Reshaping a minibinder for adenosylmethionine decarboxylase

The starting design is a 63-residue minibinder, two helices and a strand, set against adenosylmethionine decarboxylase from Hyphomicrobiales.

Target: MNNARFLTDSRRIIKALRQASKDAHANLLAVHHHIFTPDGGVTAFALLAESHISIHTWPESSYAALDIFMCGACDPLACLPALTSALLPSRLVITRVMRGIASCEALALASD

Starting binder: SKEEIEKEIEKMVEEIIEQQEKGLGEPLPPKIKKRVKEDLRFYLRLAYALGGDIQILNIIIVN

Predicted complex (target, then binder):
């Protein structure tokens, strides 16, 4: 409940995307965002040299969805500390999908 | 083939959603579920098109 205000905080979200890119040792090229009326939901997109990070927030439902798409040797898990520090989730579910594997893998819910 | 890839993508998307809802202990709101599925399809199609070692980390957050 107290953390829902971060879902409308586009500056905090963008700062987190920049830090997450740095933590993953990716070359950040651009960050774009849009703020939706009337609820203030944010869509943000970080373009990296061979990767990207997207986030969508629904403050009216207290949800956010992130996708981290990475090629090669970059580890998308390295992005988590910056993103979780920015959003302070009460609950989260992480699903890891690897190209070249016939089935998807999901990670259990981490405690906040 | 392209048809086999699309079938595999849809299977993966449904499995991912099922696991997300299990992990959350509740269904995703319909509007959010629709957006998450559309994005997963897009990113999975992109992963197949590019080839190589691609990782996608999908994260659902509840505040």
């Amino acid at each position: 409940m107290n953390n829902a205000r971060f879902l409308t905080d586009s500056r905090r979200i963008i700062k987190a995307l920049r830090q997450a890119s740095k933590d993953a040792h990716a070359n950040l090229l651009a960050v774009h965002h849009h703020i939706f009326t009337p609820d203030g939901g944010v869509t943000a997109f970080a373009l990296l040299a061979e990767s990207h990070i997207s986030i969508h927030t629904w403050p009216e439902s207290s949800y956010a969805a992130l996708d981290i798409f990475m090629c090669g040797a970059c580890d998308p898990l390295a992005c988590l500390p910056a993103l979780t520090s920015a959003l302070l989730p009460s609950r989260l579910v992480i699903t890891r999908v690897m190209r070249g594997i016939a089935s998807c893998e999901a990670l259990a819910l981490a405690s906040d | 083939s392209k048809e086999e890839i699309e079938k595999e993508i849809e299977k993966m998307v449904e499995e991912i959603i099922e696991q997300q809802e299990k992990g959350l202990g509740e269904p995703l709101p319909p509007k959010i579920k629709k957006r998450v599925k559309e994005d997963l399809r897009f990113y999975l199609r992109l992963a197949y098109a590019l080839g190589g070692d691609i990782q996608i980390l999908n994260i659902i957050i509840v505040n």

Every structure here, and every gain, loss or tie, is computed rather than measured.

The binder's strand, Q55 to V62, slots between two target strands and hydrogen-bonds to both backbones. Its second helix lies across target H52, H56, W58, Y63 and F69, while its first reaches target V93 and T95. Each round makes edits to the best binder so far, called the template.

1. Up, down or flat: predicted binding after E8→D + I32→Y? Sharply down. Binder E8 has no steady contact to lose, whereas I32 nestles against target W58 and Y63. Tyrosine may be too bulky there, but the variant cannot be placed reliably, so that is a guess.

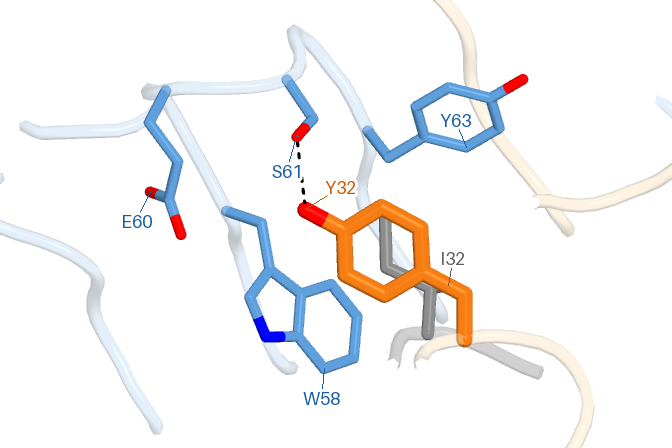
I32→Y near target W58 and Y63, with the old side chain gray, the new one orange and the target's residues blue. The close-ups each come from a single predicted structure, whose polar contacts are dashed; a bond that most other predictions lack is treated as absent in the text.

2. Would R35→K + L57→Y be expected to outcompete the template? Plausibly not; they look evenly matched. Lysine stays against target H56 and W58 without arginine's hydrogen bond to H56. Tyrosine keeps the strand pairing but loses side-chain contact with target I68 and L80. The template stays.

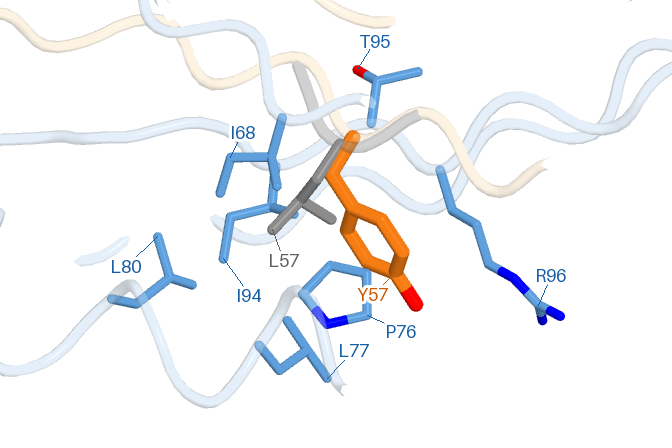
L57→Y among target I68, P76, L77, L80 and I94.

3. Is R35→Q + I54→P likely to harm binding? No, a large benefit is predicted. Glutamine still rests on target H56 and W58, minus the hydrogen bond. Proline keeps target F69 but gives up C71 and R99, including a backbone hydrogen bond. Binder M12 and L44 gain target I101 and V97. Proline may stiffen the loop before the strand, though the credit cannot be divided. Both edits enter the template.

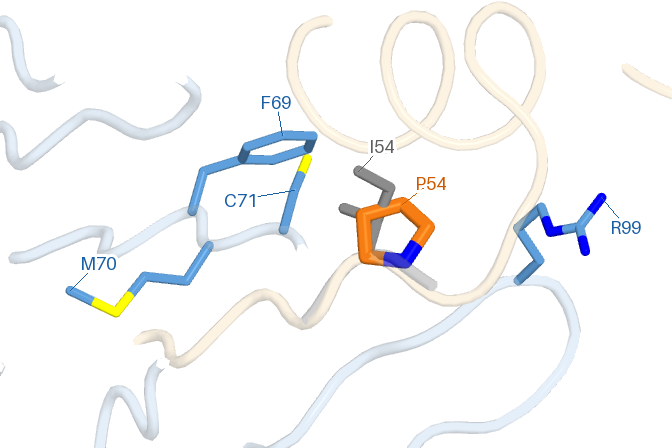
I54→P beside target F69, C71 and R99.

4. Does predicted binding rise, fall or hold after A47→W + Y48→W? It falls. W47 spreads over target V97, M98 and R99, which alanine hardly reached, but W48 loses tyrosine's contacts with target R99 and G100. Binder M12 also leaves target G100 and I101, so the added bulk may displace this loop. Neither edit is kept.

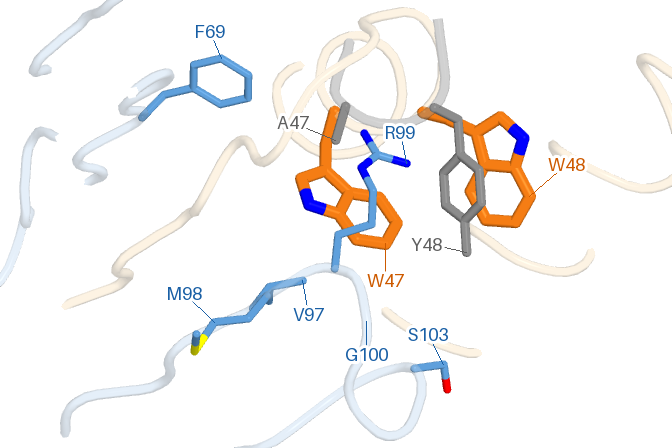
A47→W + Y48→W near target V97, M98, R99 and G100.

5. Would G52→D + I60→M beat the template? No, it is predicted to lose badly. Aspartate retains the backbone bond to target R99, and methionine still meets target Y63 and A65, so these contacts explain little. The loop may need glycine's flexibility, or the strand may prefer a beta-branched isoleucine.

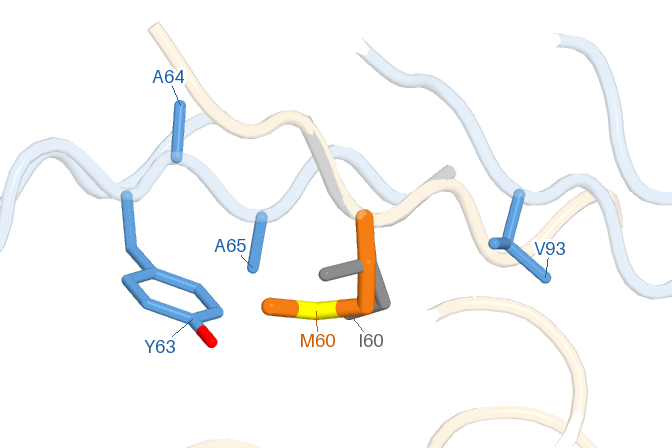
I60→M beside target Y63, A65 and V93.

6. Is I16→V + Y43→N likely to hurt binding? No, it is predicted to help. Valine keeps target T95 while releasing V97 and A102. Asparagine trades tyrosine's contacts with target S54 and D67 for a hydrogen bond to H52, and stays against F69. Binder A47 settles onto target F69 and R99, perhaps because the helix now fits closer. This becomes the template.

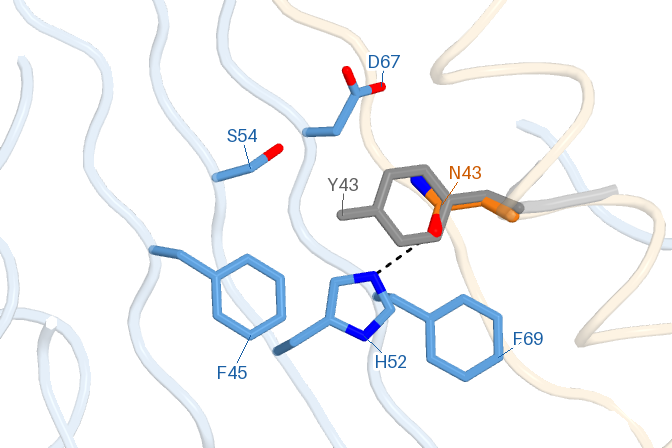
Y43→N near target H52, S54, D67 and F69.

7. Up, down or flat for predicted binding with Y48→K + I61→R? Down. Lysine loses tyrosine's hold on target R99 and G100. Arginine hydrogen-bonds to the backbone of target N3, S62 and L87, but abandons L66 and brings a charge into isoleucine's greasy pocket, a plausible cost. Both edits are dropped.

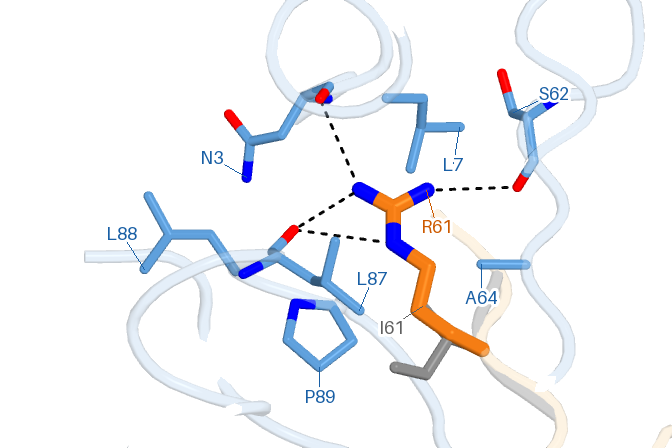
I61→R among target N3, L7, S62, A64, L87 and P89.

8. Should G23→N + L40→F outcompete the template? Plausibly not; the prediction is a tie. Both original residues only graze the target. Asparagine now meets target V93 and A106, and phenylalanine meets T95 and V97, yet the extra contact brings no clear gain. The template stands.

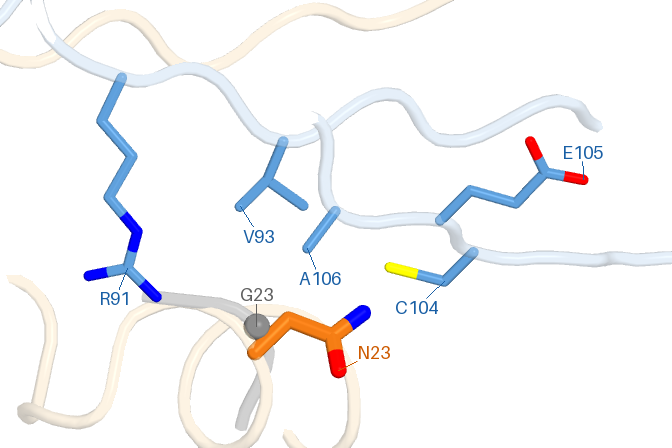
G23→N near target V93 and A106.

9. Is I32→L + I56→L likely to weaken binding? Yes, in the prediction it does. The leucines keep the isoleucines' partners: target W58 and Y63 for position 32, and F69 and V97 for position 56. Nearby, binder L28 leaves target Y63, and binder K31 loses its salt bridge to target E60. Side-chain shape may matter as much as greasiness.

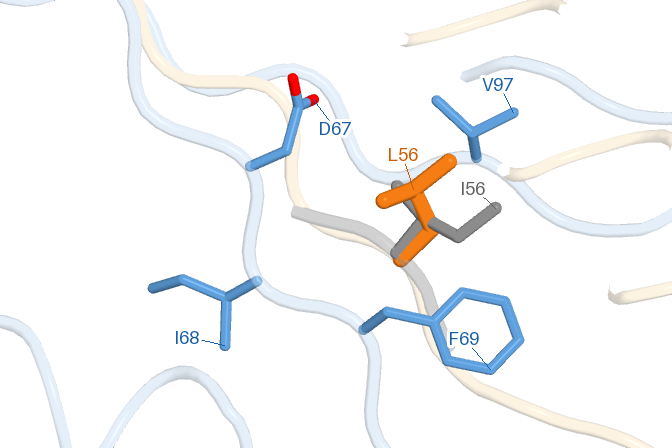
I56→L near target F69 and V97.

10. Which way does predicted binding move after L24→G + Y48→R? It stays about flat. Glycine preserves the backbone bond to target R91 but loses V93, and arginine lets go of target R99 and G100. Neither original side chain seems essential, though the template is unchanged.

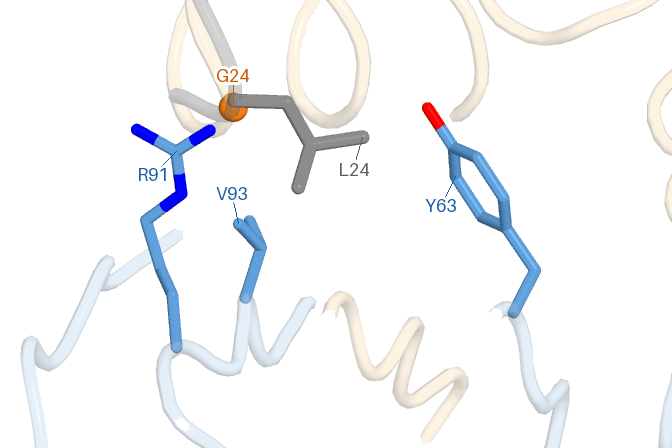
L24→G near target R91 and V93.

11. Would D53→M + I60→Y win against the template? No, it is predicted to lose. Methionine touches target M98 and R99 but cannot make aspartate's salt bridge to R99. Tyrosine keeps the backbone pairing with target V93 while losing Y63 and A65. Either loss could be responsible.

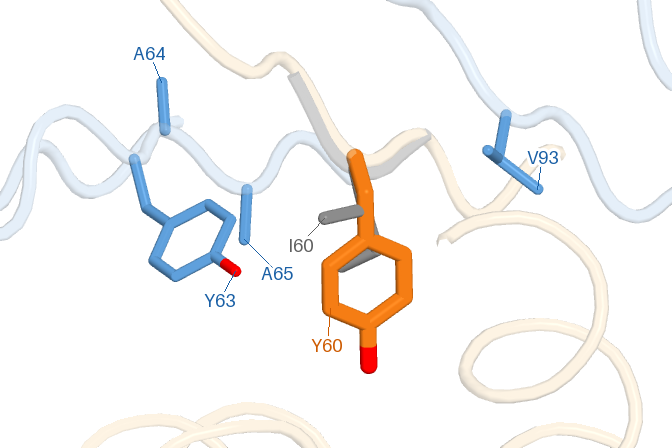
I60→Y near target Y63, A65 and V93.

12. Is F42→L + I61→L likely to be harmful? No, the predicted effect is neutral. Binder F42 only brushes target H52, so leucine gives up little. L61 retains target A64, L66, L87 and P89 and adds L92, suggesting this pocket accepts either aliphatic shape. Neither edit is carried forward.

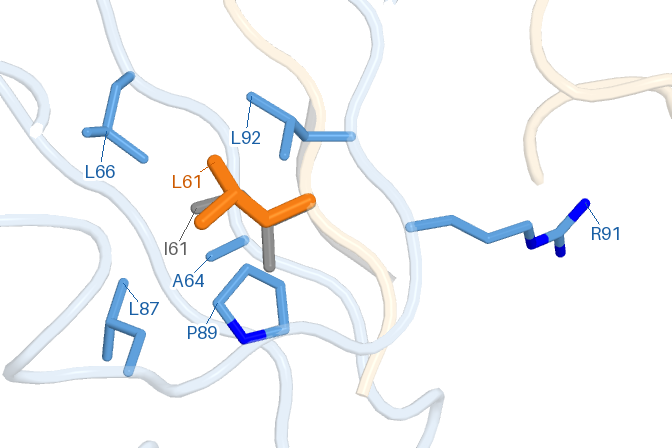
I61→L among target A64, L66, L87, P89 and L92.

13. Up, down or flat: predicted binding after N43→Y + P54→I? Down. Both edits restore starting residues. Tyrosine regains target S54 and D67 but loses the hydrogen bond to H52, while isoleucine adds target C71 to F69. Despite that broader contact, the result supports keeping N43 and P54, without separating their contributions.

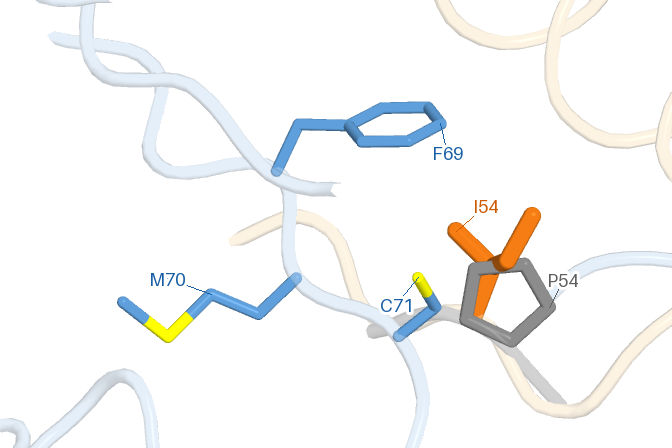
P54→I beside target F69 and C71.

14. Would E8→Y + I61→R outcompete the template? No, plausibly it would lose. Tyrosine turns a glancing contact with target G100 into a hydrogen bond. Arginine again swaps target L66 for backbone bonds, and binder E26 loses its salt bridge to target R91, as it also does in round 7. The repeat casts suspicion on arginine.

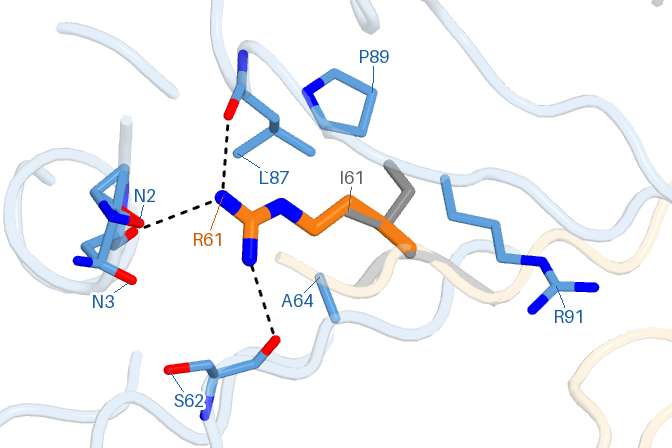
I61→R near target N3, S62, A64 and L87.

15. Is G52→E + I59→F likely to damage binding? Yes, the predicted loss is large. Glutamate keeps the backbone bond to target R99. Phenylalanine adds target I68, L83 and L92 to isoleucine's L66, L80 and I94, and may overfill that space. As in round 5, though, replacing the loop glycine with an acid could be the problem.

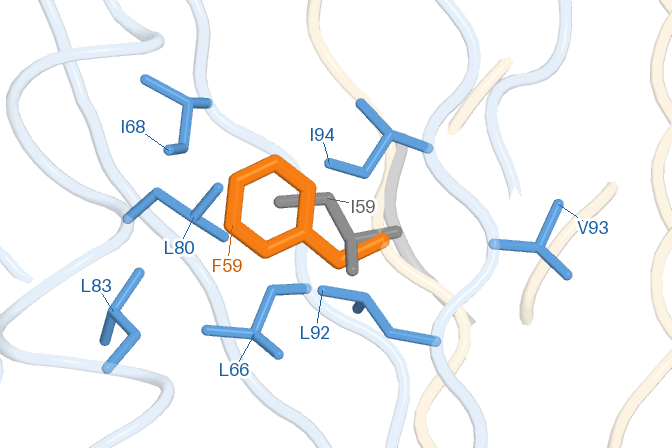
I59→F among target L66, I68, L80, L83, L92 and I94.

16. Does predicted binding rise, fall or hold with V16→I + Q55→E? It holds. Isoleucine recovers target V97 and A102. Glutamate keeps glutamine's contacts with target M70, P76 and M98 but sits near the like-charged D75. The effects may be small or may cancel, and the template stays.

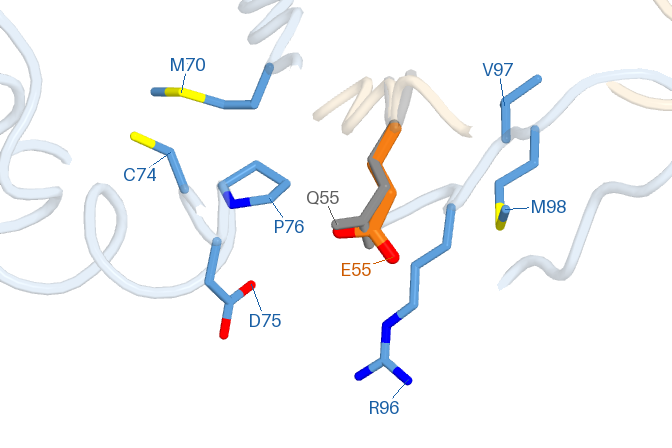
Q55→E near target M70, D75, P76 and M98.

17. Would E15→K + Q20→A beat the template? Yes, plausibly it would. Lysine reaches target C104, where glutamate had no steady partner, and alanine trims a side chain that only skimmed target V93, T95 and C104. Binder E8 gains hydrogen bonds to the backbone of target G100 and I101, suggesting a better-seated first helix. Both edits join the template.

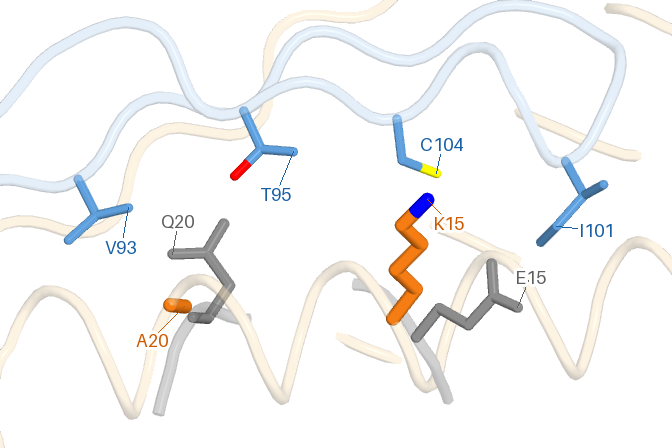
E15→K + Q20→A near target V93, T95, I101 and C104.

18. Is N43→K + I60→W likely to harm binding? Yes, severely, according to the prediction. Lysine trades the hydrogen bond to target H52 for one to S54 and a salt bridge with D67, and tryptophan adds target W58. But binder E8 and M12 lose contacts with target I101, hinting that the longer side chains unseat the first helix.

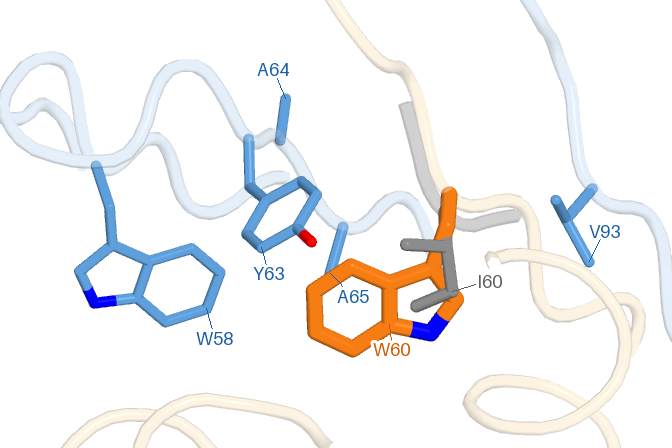
I60→W near target W58, Y63, A65 and V93.

The best design comes from round 17. It carries E15→K + I16→V + Q20→A + R35→Q + Y43→N + I54→P and is predicted to bind far better than the start, with a confidently modelled interface.

Final binder: SKEEIEKEIEKMVEKVIEQAEKGLGEPLPPKIKKQVKEDLRFNLRLAYALGGDPQILNIIIVN

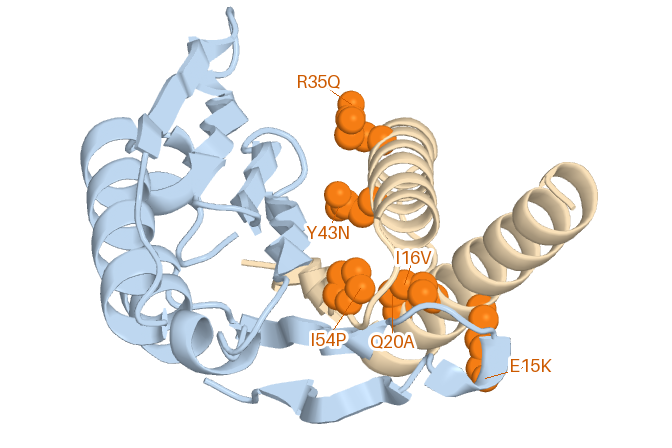
The final complex, with the target pale blue, the binder pale orange and the side chains that differ from the start as orange spheres.

What does this target want? The predictions favor a binder strand paired along both edges, with moderately sized hydrophobic side chains: I56 against target F69 and V97, I59 against L66 and L80, I60 against Y63 and A65, and isoleucine or leucine at 61. Elsewhere on the binder, they favor I32 against target W58 and Y63, neutral polar Q35 and N43 beside target H56 and H52, and a loop containing G52 and P54. On the first helix, they favor K15 toward target C104, with a small residue at 20.

The edits to avoid, going by the predictions, are acids at binder position 52, arginine at 61, replacements for I32 or I60, and large rings at 47 or 59. All were tested in pairs, so individual blame remains an inference, but simply touching more of the target is no reliable route to better predicted binding.